# An antibody interface with a streptococcal copper chaperone

The target was a copper chaperone from Streptococcus, or possibly one domain of it. Its site combined helical surface, several strands and neighbouring loops, and the binder was an antibody Fv. All structures and binding outcomes described here were predicted, not measured.

Target sequence: MGKLSPKPRTNIKKLTWEDLDQTLKCIFESTADDTPSATIEYSLYEMSKDEIITEASKQGYKVSETAPGYLTFE

Starting design: VH: QVQLQQSGPRLVRPSQTLSLTCAISGDSINSKFIAWSWIRQSPSRGLEWLGRTYYLKGWQNDYAVSVKSRITVNPDTSRNQFTLQLNSVTPEDTALYYCARSRYLIVITNNDPGEYWGQGTLVTVSS VL: QSALTQPASVSGSPGQSITISCTGTSSDVISNKFVNWYQQHPDKAPKVLLYEVSKRPSGVSSRFSGSKSGNTASLTISGLQAEDQADYHCSSRKERGRWVFGGGTKLTVL

Here is the predicted structure of the unmutated complex.
Amino acid sequence: MGKLSPKPRTNIKKLTWEDLDQTLKCIFESTADDTPSATIEYSLYEMSKDEIITEASKQGYKVSETAPGYLTFE
Amino acid sequence: QVQLQQSGPRLVRPSQTLSLTCAISGDSINSKFIAWSWIRQSPSRGLEWLGRTYYLKGWQNDYAVSVKSRITVNPDTSRNQFTLQLNSVTPEDTALYYCARSRYLIVITNNDPGEYWGQGTLVTVSS
Amino acid sequence: QSALTQPASVSGSPGQSITISCTGTSSDVISNKFVNWYQQHPDKAPKVLLYEVSKRPSGVSSRFSGSKSGNTASLTISGLQAEDQADYHCSSRKERGRWVFGGGTKLTVL
Repeated sequence: MGKLSPKPRTNIKKLTWEDLDQTLKCIFESTADDTPSATIEYSLYEMSKDEIITEASKQGYKVSETAPGYLTFE
Repeated sequence: QVQLQQSGPRLVRPSQTLSLTCAISGDSINSKFIAWSWIRQSPSRGLEWLGRTYYLKGWQNDYAVSVKSRITVNPDTSRNQFTLQLNSVTPEDTALYYCARSRYLIVITNNDPGEYWGQGTLVTVSS
Repeated sequence: QSALTQPASVSGSPGQSITISCTGTSSDVISNKFVNWYQQHPDKAPKVLLYEVSKRPSGVSSRFSGSKSGNTASLTISGLQAEDQADYHCSSRKERGRWVFGGGTKLTVL
């Protein structure tokens, strides 16, 4: 009988632009709050922090790194 | 109104598996942006987050490094509940165990943190 | 892995104001945004008292306020009441959904 199997790789399914867009739409379109916001952990996304900030700013969001590893959209 | 109701045995022998259940009412276990966590509390260690499960393109898990080799958190969508299994327990695992609901994607909403805790289950590990 | 630092105990008299601190470490700096405070009475689960540093959930008295300066978050309770006698915990959030807690502070109302 074998003693140990190989150490499992960490496989984290990365989120895409479509996933981010759906998340932002869900939050910003459905909230009753006049000042909705969304906070994401950008390491879960296949896009880089800078790519997310650049594109979101173009689309009218105010984006800032509100904690290490997190971006907040307003 | 979201409520979390815990159940499970309160006494577990060393080397056995600690198993607890958290039943959810007023919400669905696969709700968007929601994570379901286990947290424990002991006099010597205070509050300690153990792990979570959540649905994002399939079920995902994240576990605290301190227990990662021994812990499993499983969703049960048919019963709208989730479980904690902690293998190979020792007396150091004696604690008050809580389940909790929170957002894994942090949404700022006025006056609603989106966080709910179960009532707690004291589990004693001893022979 | 890293705990946030809170005083083990504080005390005050009814009507006074008290402040409980929560300080991060050099490696686990307290977030500008993700600071929660919990109130815990004996035999009860923790209850969210403040979130996002200073926001109060519905039903939480305005006597409870929060702030942050540098690597230290603070909970202030004004107009102390006997019912405020409880344990108070701070927390912050880390990547991958991890919660980091302070060691807790026992408030005694004398």

Numbering is sequential along each chain and follows no antibody scheme. Binder residues are marked VH or VL, and all others belong to the target.

## The VH loops

VH Ile108Ser, in CDR-H3, greatly improved the modelled interface. Isoleucine had rested against Ser37 in a target loop. Serine hydrogen-bonded to Asp33 and the Ser37 backbone, and its main chain paired with that of Ser37. A small polar residue probably let the loops approach more closely. Elsewhere, new contacts formed with Lys14, Pro68 and Tyr70, while a bond to Glu41 lapsed. The substitution was carried forward.

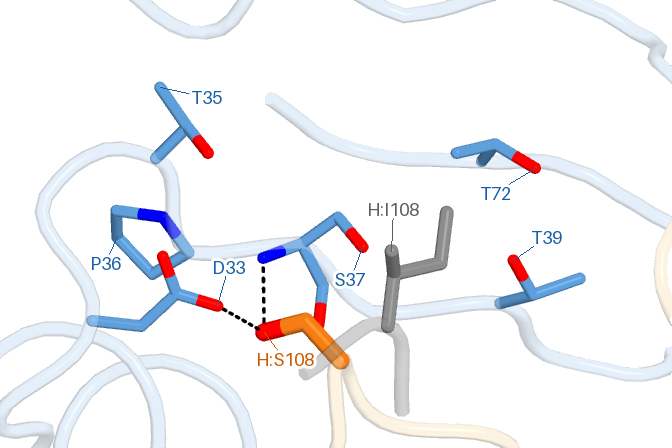
VH Ile108Ser is shown near Asp33 and Ser37, with the old side chain gray, the new one orange and target residues blue. Throughout, dashed lines are the polar contacts of just the one model drawn; the text counts only contacts that most of the models share.

VH Ile106Thr, in the same loop, came out far behind the best design so far in the prediction. The main-chain hydrogen bond to the strand residue Thr39 disappeared, and threonine only grazed Ser37, Ala38 and Thr39. Neighbouring contacts with Thr23 and Asp33 also went. Isoleucine's hydrophobic bulk may have supported the shape of CDR-H3.

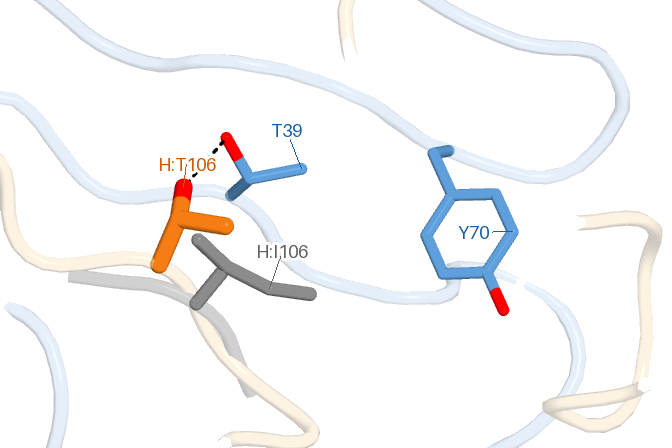
VH Ile106Thr is shown with target Thr39 and Tyr70.

In CDR-H2, VH Lys57Asn was predicted to weaken binding sharply. Lysine had formed a salt bridge with Asp19 and a hydrogen bond to the Lys14 backbone. Asparagine stayed against Lys13 and bonded to that backbone instead. Short and neutral, it could not replace the charge pair, which likely explained the decline.

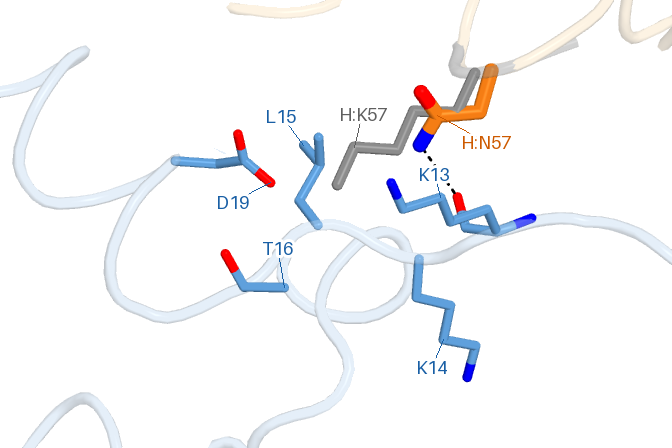
VH Lys57Asn appears beside target Lys13, Lys14 and Asp19.

With the adjacent VH Leu56Tyr, the modelled interface deteriorated severely. Leucine had lain against Leu15 and Leu44, an aliphatic patch matching its own chemistry. The variant could not be placed reliably on the target, so its contacts were unknown. The larger, hydroxyl-bearing ring may not have fitted.

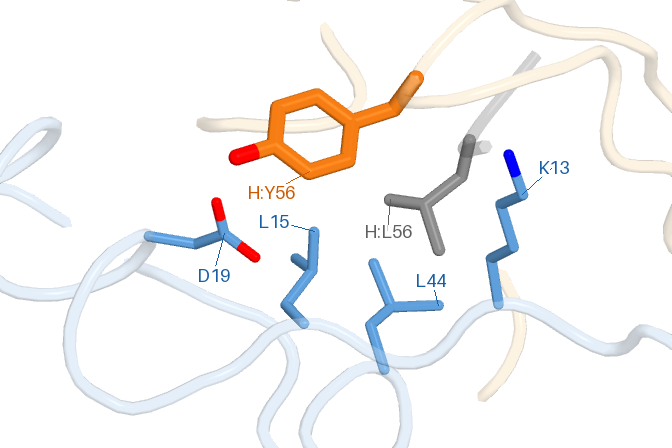
VH Leu56Tyr is drawn with target Leu15 and Leu44.

## CDR-L1 and the two CDR3 loops

VL Lys33Gly, in CDR-L1, fell far behind in the prediction. Lysine had leaned on Thr66 and shared a main-chain hydrogen bond with it, whereas glycine made no lasting contact. VH contacts with Lys14, Asp33 and Leu44 were also lost, although CDR-L3 gained bonds to Glu41 and Tyr70. Removing the side chain probably cost packing and loosened the loop.

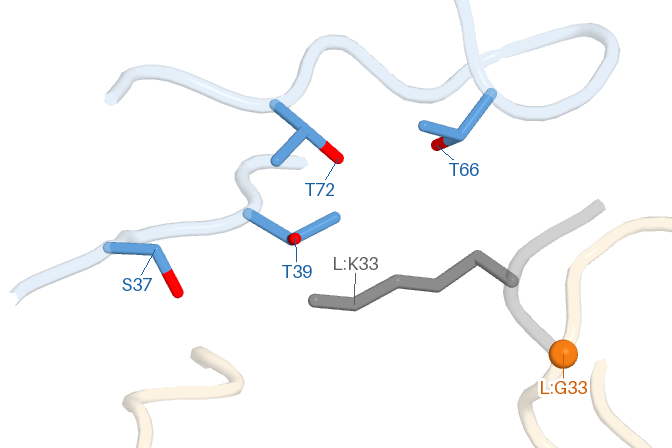
VL Lys33Gly is shown with target Ser37, Thr39 and Thr66.

VH Leu105Thr, in CDR-H3, was predicted to weaken binding. Leucine had nestled against helical Thr23 and the strand residue Ile40, but threonine merely brushed them and their neighbours. Although VH Phe33 gained contact with Thr23, spanning helix and strand seemed to require a longer nonpolar side chain.

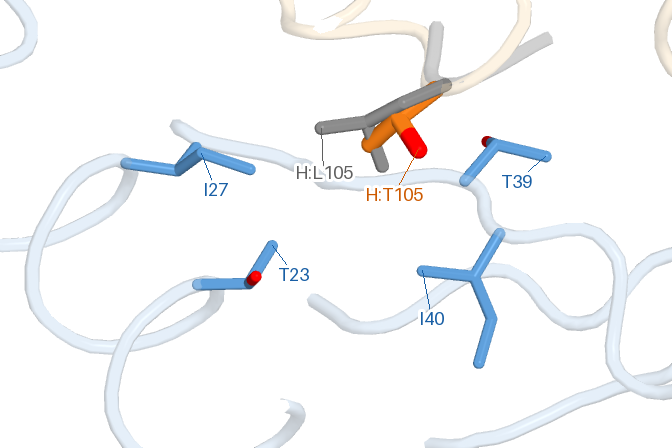
VH Leu105Thr appears among target Thr23, Ile27, Thr39 and Ile40.

After VL Glu95Phe in CDR-L3, the modelled interface deteriorated markedly. Glutamate had sat against Pro68, their backbones hydrogen-bonded. Phenylalanine met Gly69 instead, and VL Arg93 lost its contact with Tyr70. The bulky ring may have shifted CDR-L3 out of alignment with this target turn.

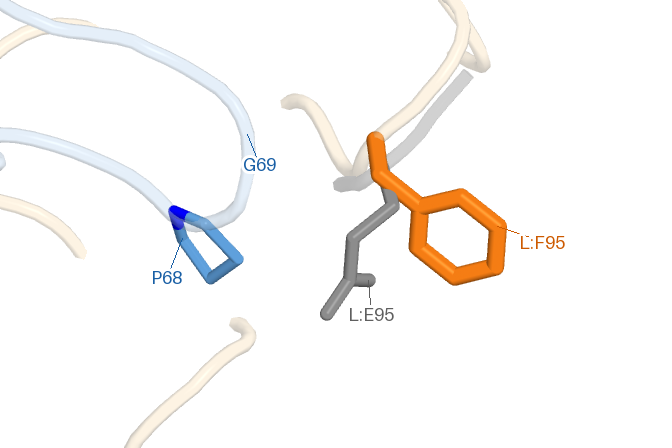
VL Glu95Phe is drawn beside target Pro68 and Gly69.

VH Ser108Phe came out far behind in the prediction. Serine's hydrogen bonds to Asp33 and Ser37 gave way to glancing contact with Thr35 and Ser37, and VL lost its main-chain bonds to Thr66 and Pro68. Like the original isoleucine, phenylalanine appeared too large and nonpolar for this target loop.

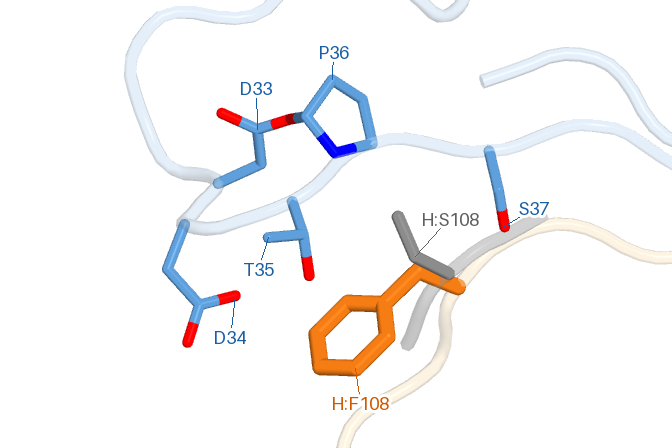
VH Ser108Phe is shown with target Asp33, Thr35 and Ser37.

VL Lys33Tyr was predicted to weaken binding greatly. Where lysine had engaged Thr66 through packing and a backbone bond, tyrosine yielded no dependable arrangement of the complex. A rigid ring may have been a poor substitute for a flexible, charged chain, but no contacts were available to test this.

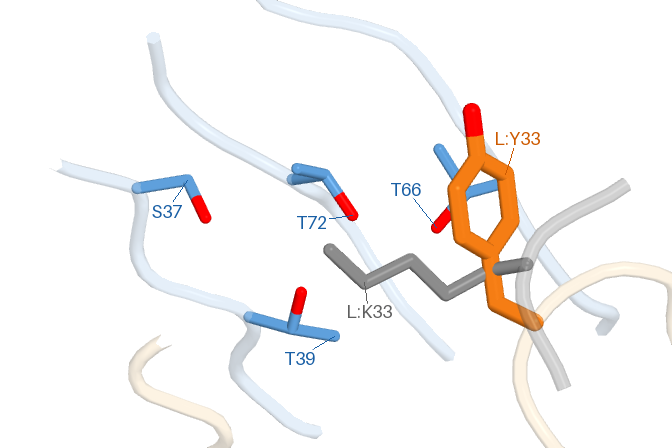
VL Lys33Tyr appears with target Ser37, Thr39, Thr66 and Thr72.

With VH Leu105Lys, the modelled interface deteriorated steeply, and the binder's placement became uncertain. Leucine's seat against Thr23 and Ile40 was plausibly a costly place to bury a charge. Together with the threonine variant, this suggested a preference for hydrophobic character that length alone could not satisfy.

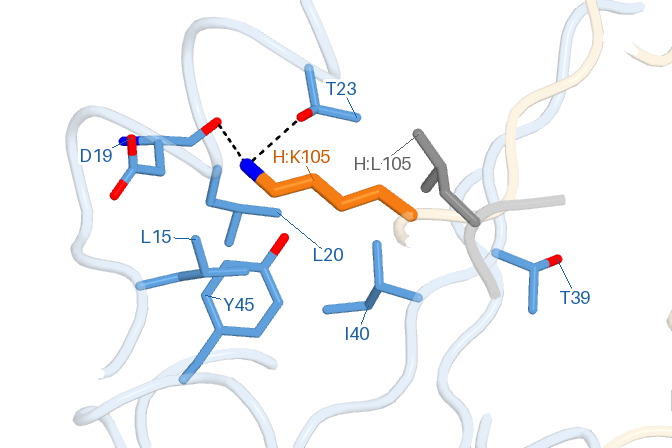
VH Leu105Lys is drawn among target Asp19, Leu20, Thr23 and Ile40.

## The VL surface around target Thr66 to Tyr70

VL Arg93Leu, in CDR-L3, was predicted to strengthen binding. Arginine had contacted Tyr70, while leucine lay against both Tyr70 and Ala67, probably a better match for their nonpolar surfaces. CDR-L1 gained hydrogen bonds to Ser37 and the Thr66 backbone. VH Ser108 rearranged its bonding to Ser37 and released Asp33, suggesting that the latter bond was dispensable. The substitution joined VH Ile108Ser in the best design so far.

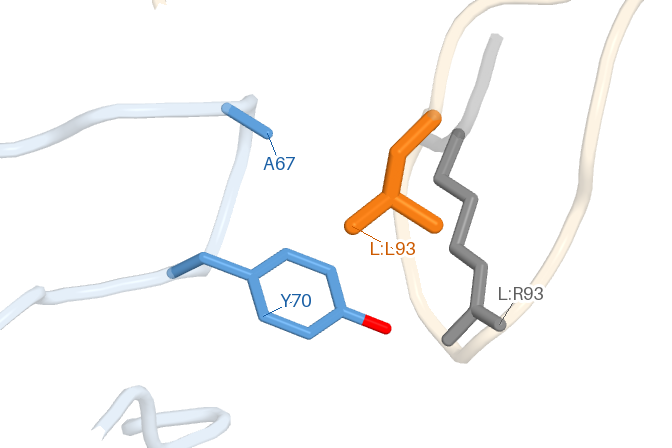
VL Arg93Leu is shown beside target Ala67 and Tyr70.

The neighbouring VL Lys94Ala came out about level in the prediction. Lysine and alanine both only skimmed Pro68 and Tyr70, so the long side chain apparently contributed little. A hydrogen bond from VH Ser108 to Ser37 lapsed without evident cost. Lysine was retained.

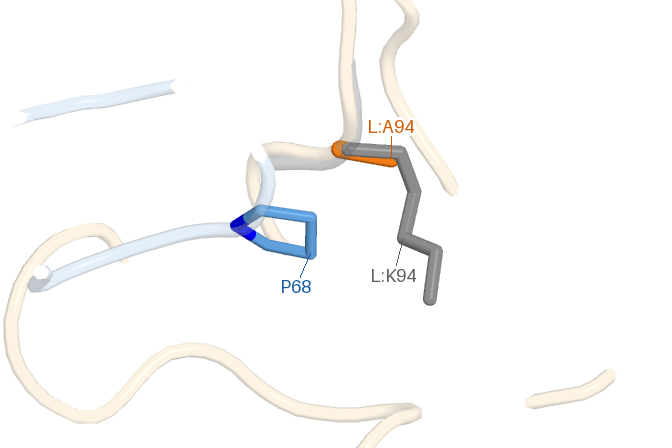
VL Lys94Ala appears next to target Pro68.

VL Lys33Tyr, now tested alongside VL Leu93, came out behind in the prediction. Tyrosine preserved the packing against Thr66 but lost lysine's hydrogen bond to Ser37, and VL Asn32 lost its main-chain bond to Thr66. A new bond from VL Arg96 to Ser43 did not compensate. In both backgrounds, lysine seemed better suited to this polar surface.

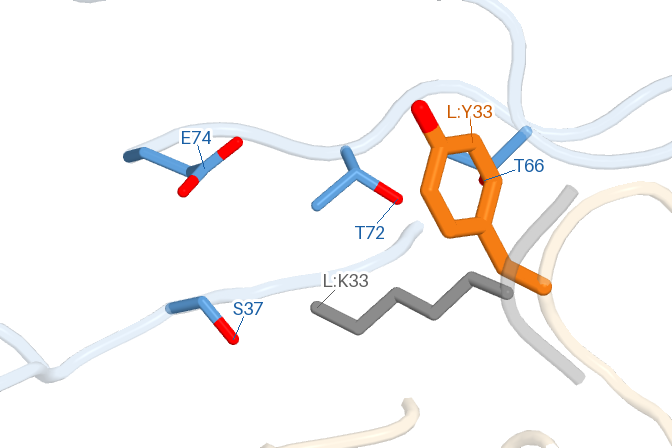
VL Lys33Tyr is drawn with target Ser37, Thr66, Thr72 and Glu74.

VL Arg96Lys, in CDR-L3, left the modelled interface essentially unchanged. Both residues made only marginal contact with Glu41 and Tyr70, and lysine also grazed Ser43. Either positive side chain seemed acceptable at this loosely engaged position, and arginine stayed.

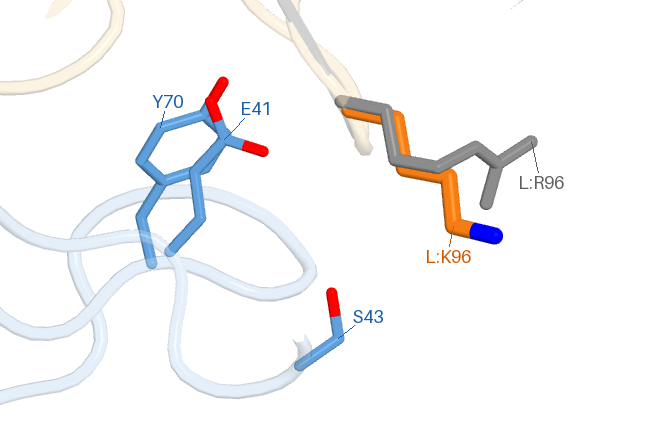
VL Arg96Lys is shown near target Glu41, Ser43 and Tyr70.

VL Leu93Ile was predicted to weaken binding substantially. Isoleucine lost leucine's contact with Ala67 and scarcely reached Tyr70. VL Phe34 also parted from Thr66, and VH contacts shifted. Because the two residues are isomers, shape was the likely cause: branching next to the backbone may have held isoleucine away from the patch.

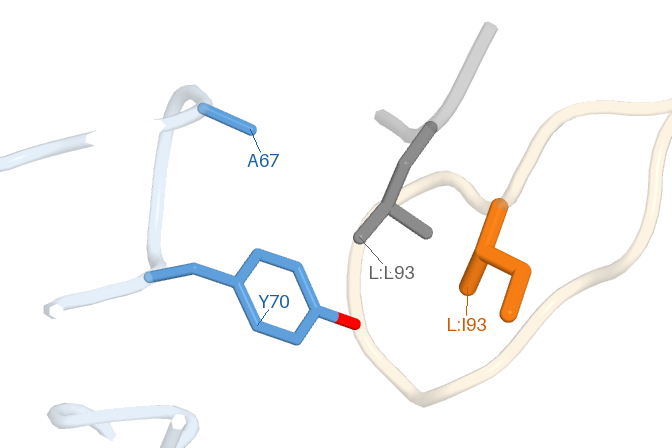
VL Leu93Ile appears beside target Ala67 and Tyr70.

## CDR-H3 and CDR-L1

With VH Ile106Ser, the modelled interface deteriorated greatly. The main-chain bond to Thr39 survived, VH Ser108 gained a bond to the Ser37 backbone, and VH Lys57 lost its bond to Lys14. These changes hardly explained so large a decline. As with threonine, the small polar side chain may have given CDR-H3 too little support.

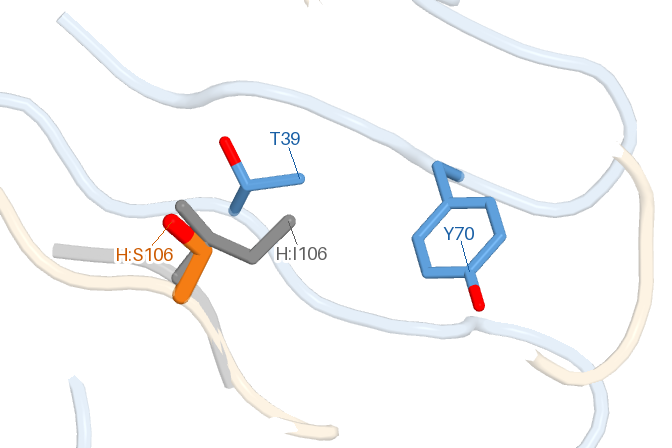
VH Ile106Ser is drawn with target Thr39 and Tyr70.

VL Ile30Gly, in CDR-L1, came out ahead in the prediction. Neither residue touched the target consistently, so the effect was presumably indirect, with glycine letting the loop resettle. The main-chain bond to Thr66 passed from VL Asn32 to VL Lys33, VL Asn32 settled against Ala67, and VH Ser108 against Ser37. Bonds from VL Ser31 to Thr66 and VL Lys33 to Ser37 disappeared. The substitution was kept.

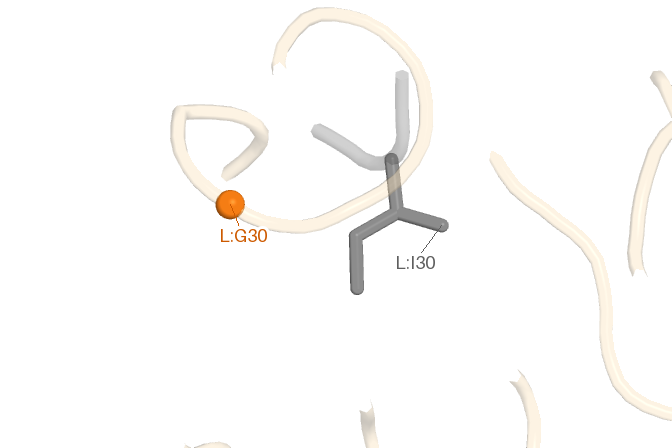
VL Ile30Gly is shown with the old binder overlaid on the new pose and no target residue near enough to draw.

## The interface as a whole

Best design overall: VH: QVQLQQSGPRLVRPSQTLSLTCAISGDSINSKFIAWSWIRQSPSRGLEWLGRTYYLKGWQNDYAVSVKSRITVNPDTSRNQFTLQLNSVTPEDTALYYCARSRYLIVSTNNDPGEYWGQGTLVTVSS VL: QSALTQPASVSGSPGQSITISCTGTSSDVGSNKFVNWYQQHPDKAPKVLLYEVSKRPSGVSSRFSGSKSGNTASLTISGLQAEDQADYHCSSLKERGRWVFGGGTKLTVL

This design combined VH Ile108Ser with VL Ile30Gly/Arg93Leu. It came out far ahead of the start in the prediction, and its interface was modelled with confidence.

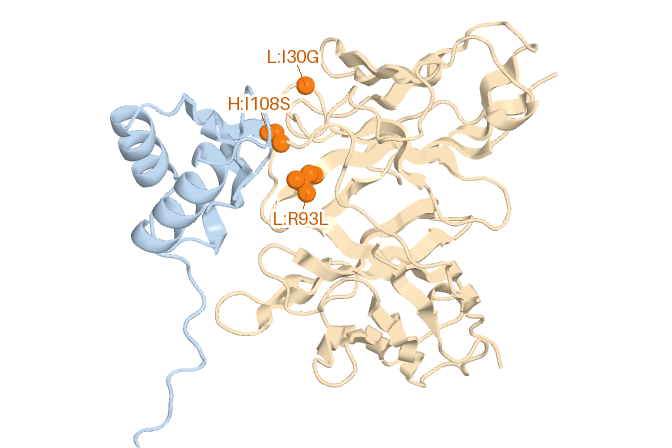
The whole complex is shown with the target pale blue, the binder pale orange and the side chains changed from the start as orange spheres.

In VH, the predictions favored leucine at position 56 against Leu15 and Leu44, lysine at 57 opposite Asp19, and leucine at 105 against Thr23. Backbone pairing with Thr39 and Ser37 was best served by hydrophobic VH Ile106 and small, polar VH Ser108. The model also placed VH Arg52 in a salt bridge with Glu41, VH Tyr54 and VH Tyr104 against Leu44, and VH Val107 against Ile27, although none was varied.

In VL, the predictions favored lysine at 33 along Thr66, leucine at 93 against Tyr70, glutamate at 95 beside Pro68, and glycine at the noncontacting position 30. VL Phe34, also unvaried, covered Thr39 and Ala67. VL positions 94 and 96 tolerated the replacements tried.

The predictions disfavored polar or charged replacements at VH 105, small polar ones at VH 106, and a short neutral residue at VH 57. They also argued against aromatic rings at VH 56, VH 108, VL 33 and VL 95, glycine at VL 33, and isoleucine at VL 93. Overall, they favored closely fitted aliphatic side chains on the nonpolar patches, a positive partner for Asp19, and loops able to pair with the target's backbone.